# An antibody Fv against a RelE/ParE family toxin

The starting design is an antibody Fv that sits, mostly by its light chain, against the helices and an adjoining strand of a type II toxin-antitoxin system RelE/ParE family toxin from a Thermoprotei archaeon. All structures and binding outcomes here are predictions, with no experimental measurements behind them.

Target: MRLEIEFTKSALKDLKSLPRDIQERVIGVLLRIRSNPYRYSKKLAGTDFYKVRVGDYRIINWISDKIYVLKIAHRKKIYRYF

Starting design: VH: EVQLEQSGAELMKPGASVKISCKATGYSLIFSSIEWIKQRPGHSLEWIGEIDPGEGNTYYNEKVKGKVTFTADASSNTAYMQLSSLTSEDSAVYYCARGTYILDYWGQGTTLTVSS VL: DIELTQSPATLSVTPGDSVSLSCRASQSVSVMFHWYQQKSHESPRLLIKYAYLQESGIPSRFSGSGSGTDFTLSINSVETEDFGVYFCQQDQGNSKTFGGGTKLDIK

Predicted starting complex, target first:
Amino acid sequence: MRLEIEFTKSALKDLKSLPRDIQERVIGVLLRIRSNPYRYSKKLAGTDFYKVRVGDYRIINWISDKIYVLKIAHRKKIYRYF
Amino acid sequence: EVQLEQSGAELMKPGASVKISCKATGYSLIFSSIEWIKQRPGHSLEWIGEIDPGEGNTYYNEKVKGKVTFTADASSNTAYMQLSSLTSEDSAVYYCARGTYILDYWGQGTTLTVSS
Amino acid sequence: DIELTQSPATLSVTPGDSVSLSCRASQSVSVMFHWYQQKSHESPRLLIKYAYLQESGIPSRFSGSGSGTDFTLSINSVETEDFGVYFCQQDQGNSKTFGGGTKLDIK
Repeated sequence: MRLEIEFTKSALKDLKSLPRDIQERVIGVLLRIRSNPYRYSKKLAGTDFYKVRVGDYRIINWISDKIYVLKIAHRKKIYRYF
Repeated sequence: EVQLEQSGAELMKPGASVKISCKATGYSLIFSSIEWIKQRPGHSLEWIGEIDPGEGNTYYNEKVKGKVTFTADASSNTAYMQLSSLTSEDSAVYYCARGTYILDYWGQGTTLTVSS
Repeated sequence: DIELTQSPATLSVTPGDSVSLSCRASQSVSVMFHWYQQKSHESPRLLIKYAYLQESGIPSRFSGSGSGTDFTLSINSVETEDFGVYFCQQDQGNSKTFGGGTKLDIK
């Protein structure tokens, strides 16, 4: 059983701003973790959010009935959004 | 180059079983799912299901429950789909496709004709 | 299952025309949505993946847009090799589903 994936409007904008090869990798990683997202994601301390690594970028997800992609940013900038 | 080569056309009687093969070349089958798609004349494409040979998992469309069985043989780099209790509704072209997450490479199709 | 409705069923055009093909999902599929081309007597060929990403080797005249429920495949300046049937497909639900297809015919 795999969870569906949803991008917020902001996260979709983030995705489309990435280099083309990173866009494909981000989507591929999200699809790979759908069956067991908690196993392949790291919980951010002090939050209900989860982080997935793609090269120098980080995907921030809220995992509930679906995987909600909230933000995608470079690892050096990700903390600015929390 | 990635290629998927399917077994040849089949003419079968109602009630029989048939096994269609899909041989992968250019990559190892254990690194991607193989997905199976049905296309009847004048109809759209219908997803049958997938096998992940590396994990050993199979997933079937609920509409084909009990009709279809997927297997794979890593040593021959070949996936198989078996259809049982054939009826005229099973007459179609059947495709295998490589499906890590999208169907990027497709086999040439195997025509199955079920007639009395 | 998530239903995909393609429109129009047939689109007649002259080479050189620009066209748009529509596909609507019964519920959100996000960007888990793809376009395929099937020419007569051939297997389907992937054109656009994840709503907007062009597959390698596909001419730049093909582009995709949309997210959620409404998707468009655009072909700028149709060439004679582009005639055939175009299918949309979603991979968000538990089962993959395809649209009914849009046939692109010469006018």

Binder residues are marked HC (heavy chain) or LC (light chain) and numbered sequentially along each chain; unmarked residues belong to the target. HC Y101, LC M32 and LC Y50 gather around target L31. LC CDR-L2 lies along the helical surface from K16 onward, and LC K49 forms a salt bridge with E24. On the strand, LC S28 hydrogen-bonds to E6 and LC Q92 to the backbone of I5.

Each variant is made from, and compared with, the reference: the best design so far.

## CDR-H1 and the loops beside the strand

Q: HC S32, in CDR-H1, has no steady contact with the target. Could you tell me whether HC S32Y improves affinity?

A: No, predicted affinity drops. The variant cannot be placed confidently on the target, so contacts do not explain the loss.

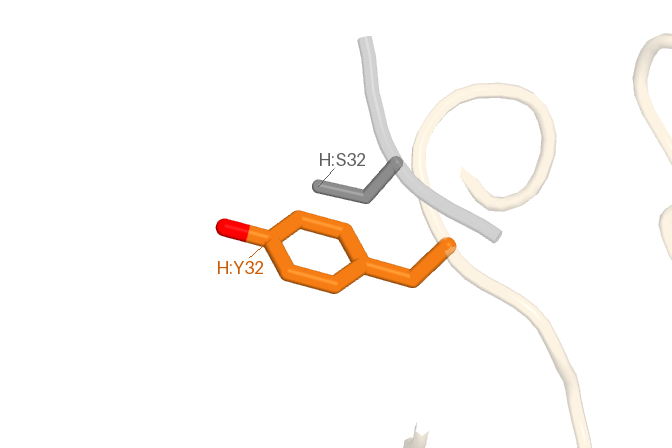
HC S32Y, with the old side chain gray and the new one orange; target residues, blue in close-ups, are too distant to appear here. Each close-up shows one of several predicted models, with close polar atoms joined by dashes; some don't hold up in repeat predictions, and the text doesn't count them.

Q: LC S28, in CDR-L1, hydrogen-bonds to target E6. Estimate whether LC S28N improves, impairs or maintains binding.

A: It likely impairs binding, by this prediction. No reliable pose emerges. Asparagine can also donate a hydrogen bond, but its greater length may not suit the spacing to E6.

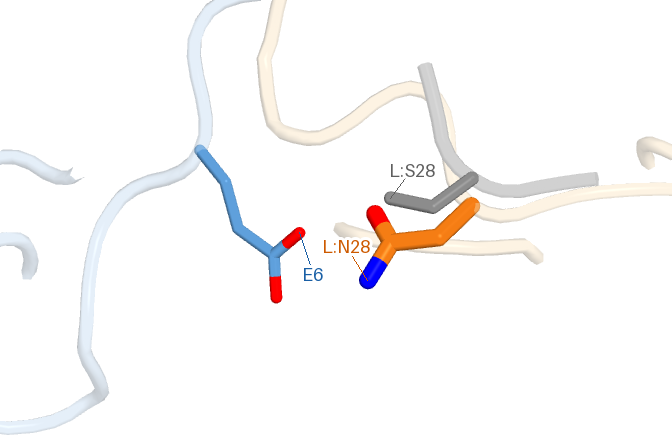
LC S28N beside target E6.

Q: LC M32, in CDR-L1, rests against target I5, I27 and L31, while LC N94, in CDR-L3, only grazes M1 and R2. How does LC M32L/N94L compare with the reference in affinity?

A: It is predicted to outperform the reference, and both changes are carried forward. LC L32 packs against L31 alone, and LC L94 brushes R2. LC Q92 gains a backbone hydrogen bond to R2 but stops packing against I5. A branched, less flexible leucine may suit the hydrophobic patch at L31, though neither change can be credited separately.

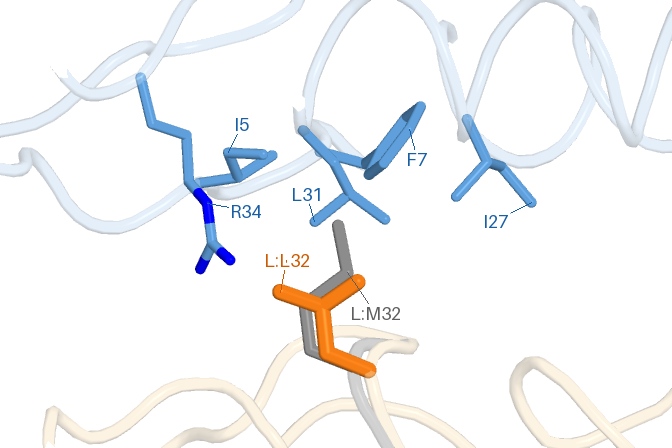
LC M32L among target I5, F7, I27, L31 and R34.

## The helical face and the strand edge

Q: LC L53, in CDR-L2, lies against target R20 and Q23. Does LC L53E do anything to binding at all?

A: Yes, it greatly weakens predicted binding, leaving no trustworthy pose. Glutamate might seem a natural partner for R20, but it replaces a nonpolar contact and brings negative charge near target E24, either of which could be costly.

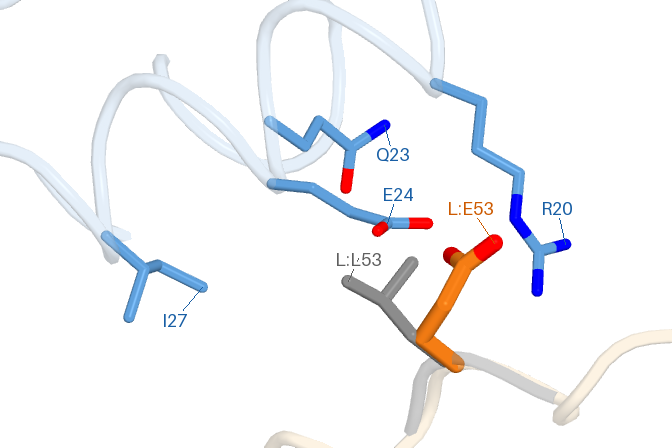
LC L53E, laid onto the earlier design's pose, with target R20, Q23, E24 and I27.

Q: LC Q92, in CDR-L3, packs against target E4, hydrogen-bonds to the I5 backbone and bonds through its own backbone to R2. Does LC Q92Y outperform the reference at binding?

A: No, it is predicted to underperform by a wide margin, and its placement is uncertain. A rigid aromatic ring probably cannot reproduce the way glutamine's amide meets the strand backbone.

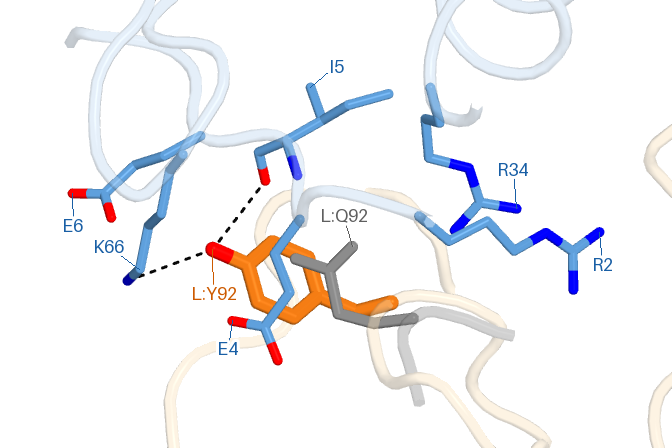
LC Q92Y with target R2, E4, I5, E6, R34 and K66.

Q: LC Y52, in CDR-L2, leans on target K16 and Q23 and hydrogen-bonds to Q23. Say what LC Y52W does to the interaction.

A: It tightens the modelled interaction, and this variant becomes the reference. LC W52 packs against L15 and K16 and still bonds to Q23. Elsewhere, LC V31 gains packing against I27 and LC K49 against E24, while LC Q54 loses its backbone bond to R20. The larger indole plausibly reaches more nonpolar surface while still offering a hydrogen-bond donor.

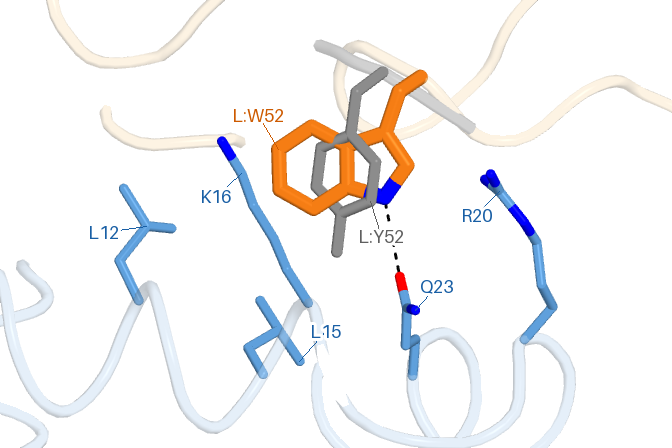
LC Y52W with target L12, L15, K16, R20 and Q23.

Q: In CDR-L2, LC Y50 covers target E24, I27 and L31, and LC L53 touches R20, Q23 and E24. Could you tell me whether LC Y50L/L53M improves affinity?

A: No, computed affinity drops sharply, and no dependable pose is found. Losing the broad tyrosine ring over I27 and L31 is a plausible cause, but the methionine may also contribute.

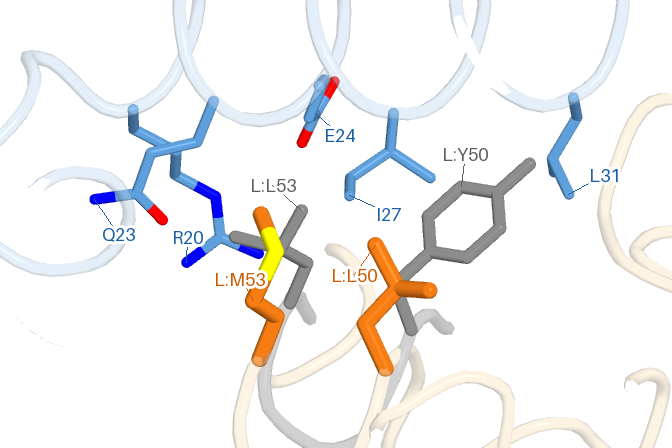
LC Y50L/L53M with target R20, Q23, E24, I27 and L31.

Q: LC Q92 still contacts target E4 and hydrogen-bonds to R2 and the I5 backbone. Estimate whether LC Q92N improves, impairs or maintains binding.

A: It is expected to impair binding severely. LC N92 keeps the E4 packing and the I5 bond but lacks the backbone bond to R2, while LC V31 gains contact with F7. The shorter side chain may have to pull the loop out of position to reach the strand.

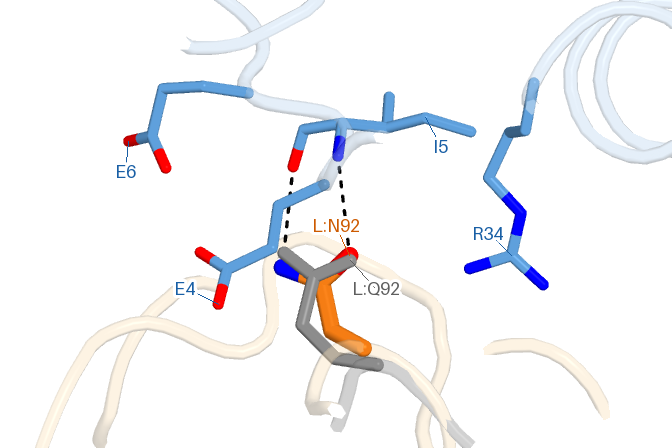
LC Q92N with target E4, I5, E6 and R34.

Q: LC S28 bonds to target E6, and LC L53 sits against R20, Q23 and E24. How does LC S28N/L53Y compare with the reference in affinity?

A: It falls far short in the prediction, with no convincing bound arrangement. LC S28N was already unfavorable alone in the starting design. Tyrosine may add crowding against the helix, but its share cannot be separated.

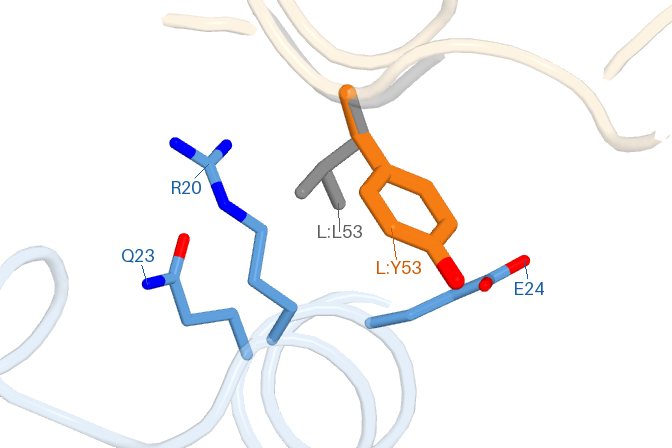
LC L53Y, laid onto the earlier design's pose, with target R20, Q23 and E24.

## CDR-L3, target R34 and the target's N-terminus

Q: LC D91 hydrogen-bonds through its backbone to target R34. Does LC D91N do anything to binding at all?

A: Yes, it strengthens predicted binding, and the change is kept. LC N91 retains the backbone bond to R34, and LC Q92 gains one as well. The aspartate made no salt bridge with that arginine, so its charge may have been a burden in a partly buried spot near L31.

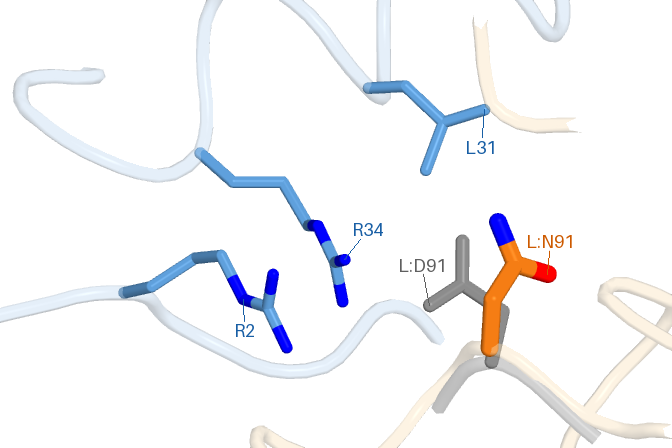
LC D91N with target R2, L31 and R34.

Q: LC Q92 now bonds through its backbone to target R34, besides touching E4 and bonding to the I5 backbone. In this setting, does LC Q92N outperform the reference?

A: No, it underperforms in the computation. LC N92 keeps all those contacts, and LC L32 adds packing against I5, so the contacts do not explain the result. Glutamine's extra length may allow the same bonds with less strain.

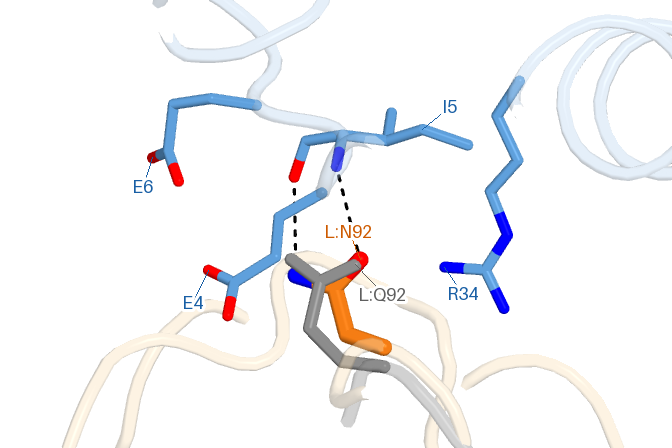
LC Q92N near target E4, I5, E6 and R34.

Q: With LC Q92 still engaging target E4, I5 and R34, say what LC Q92Y does to the interaction.

A: It greatly loosens the modelled interaction. LC Y92 packs against E4 and hydrogen-bonds to E4 and K66, but gives up the bonds to I5 and R34. Also lost are the LC S28 bond to E6, the LC N91 bond to R34 and LC Y50 packing against E24. The bulky ring seems to find new partners by unsettling the wider interface.

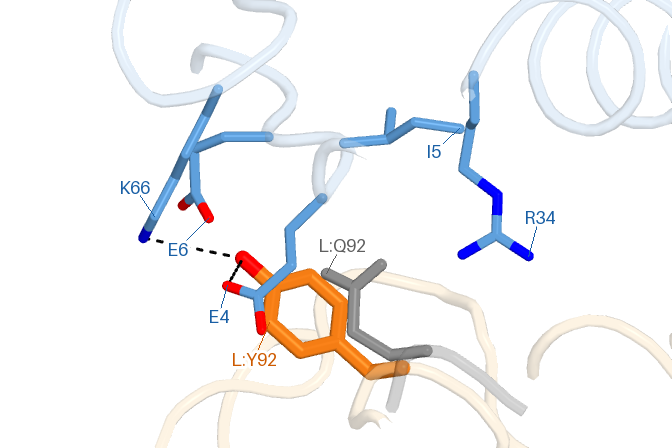
LC Q92Y with target E4, I5, E6, R34 and K66.

Q: LC L94 rests against target R2. Could you tell me whether LC L94F improves affinity?

A: No, predicted affinity is about steady, and the reference keeps leucine. LC F94 only skims R2, which suggests a peripheral position where a larger ring has little to gain.

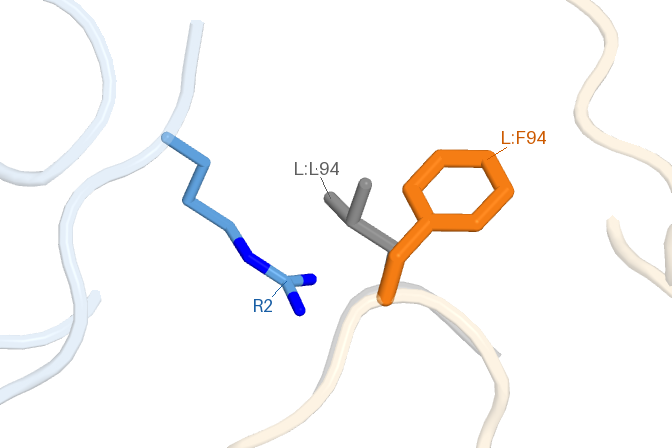
LC L94F beside target R2.

## Around the strand and the L31 patch

Q: LC S30, in CDR-L1, hydrogen-bonds to the backbone of target I5. Estimate whether LC S30R improves, impairs or maintains binding.

A: It is expected to impair binding badly, and no credible pose results. Although acidic E6 is nearby, a serine this close to the target backbone probably occupies a space too small for arginine.

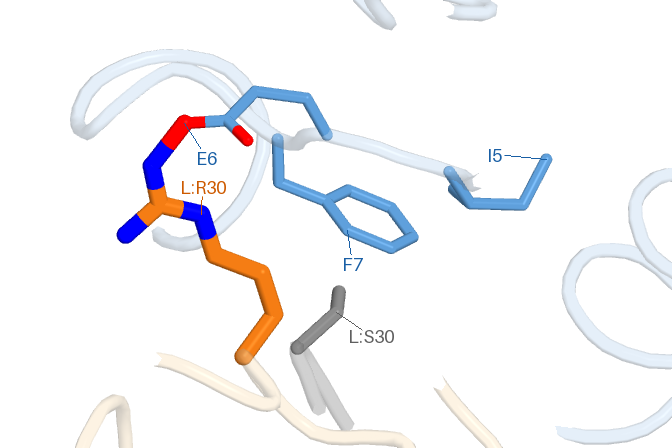
LC S30R with target I5, E6 and F7.

Q: LC G93, in CDR-L3, makes a backbone hydrogen bond to target R2. How does LC G93R compare with the reference in affinity?

A: It matches the reference closely in predicted affinity, so glycine stays. LC R93 forms a salt bridge with E4 while the R2 bond disappears. The gain and loss may cancel, particularly as exposed salt bridges often contribute little.

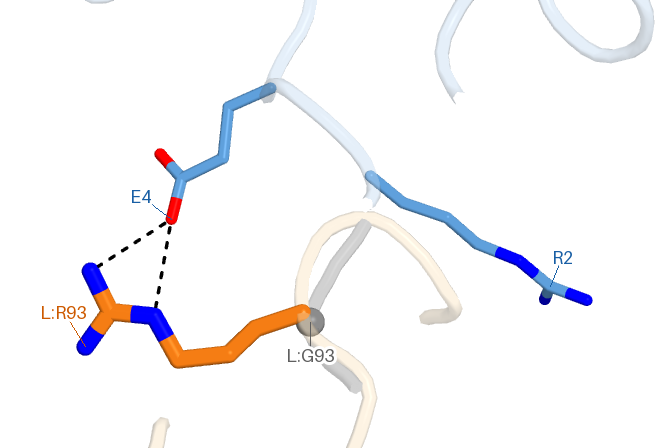
LC G93R with target R2 and E4.

Q: LC Y50 lies across target E24, I27 and L31. Does LC Y50R do anything to binding at all?

A: Yes, it weakens computed binding drastically, and the Fv cannot be positioned reliably. Arginine could in principle pair with E24, but it is probably a poor substitute for an aromatic ring over nonpolar I27 and L31.

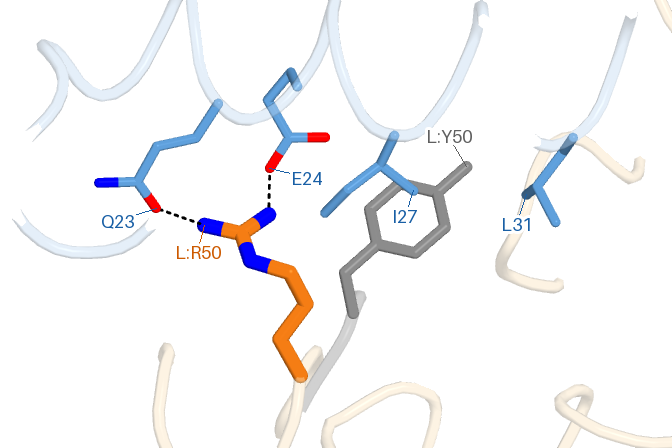
LC Y50R with target Q23, E24, I27 and L31.

Q: LC N91, in CDR-L3, meets the target through a backbone hydrogen bond to R34. Does LC N91I outperform the reference at binding?

A: Yes, it is predicted to outperform it, and the change is carried forward. LC I91 keeps the R34 bond and adds packing against L31. LC Q27 also gains a hydrogen bond to E4, and LC L32 packs against I5. Because the R34 bond uses the binder's backbone, the side chain appears free to turn nonpolar and join the L31 patch.

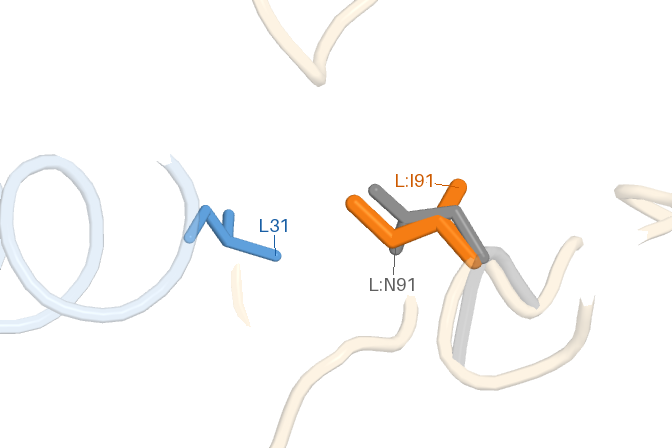
LC N91I beside target L31.

## The whole interface

The best design overall carries LC M32L/Y52W/D91I/N94L. It is predicted to bind far better than the starting design, with a confidently modelled interface.

Final design: VH: EVQLEQSGAELMKPGASVKISCKATGYSLIFSSIEWIKQRPGHSLEWIGEIDPGEGNTYYNEKVKGKVTFTADASSNTAYMQLSSLTSEDSAVYYCARGTYILDYWGQGTTLTVSS VL: DIELTQSPATLSVTPGDSVSLSCRASQSVSVLFHWYQQKSHESPRLLIKYAWLQESGIPSRFSGSGSGTDFTLSINSVETEDFGVYFCQQIQGLSKTFGGGTKLDIK

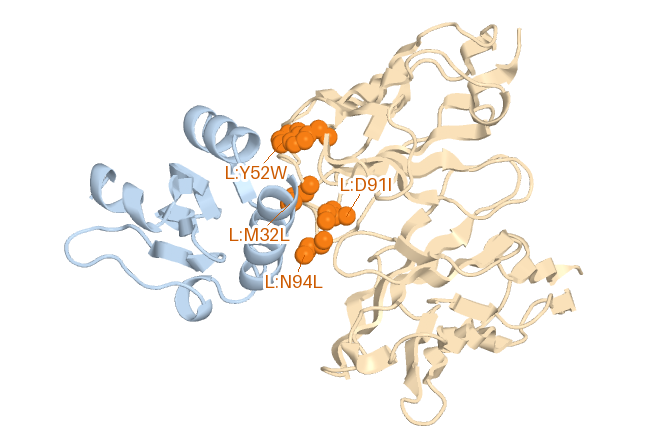
The whole final complex, with the target pale blue, the binder pale orange and side chains that differ from the start as orange spheres.

The predictions favor nonpolar cover for target I27 and L31: tyrosine at LC 50, isoleucine ahead of asparagine and aspartate at LC 91, and leucine at LC 32, which was tested only together with LC N94L. HC Y101 also covers L31, and LC K49 pairs with E24, though neither was varied. Further along the helical face, the predictions prefer tryptophan at LC 52, reaching L12, L15 and K16 while bonding to Q23, and leucine at LC 53.

Along the strand, they favor polar side chains of particular lengths: serine at LC 28 and LC 30, and glutamine at LC 92. LC 93 tolerates arginine and LC 94 phenylalanine, without clear benefit.

They argue against shortening LC Q92 or making it aromatic, enlarging those serines or HC S32, and trading the packing of LC Y50 or LC L53 for a charge, even when an opposite charge lies nearby on the target.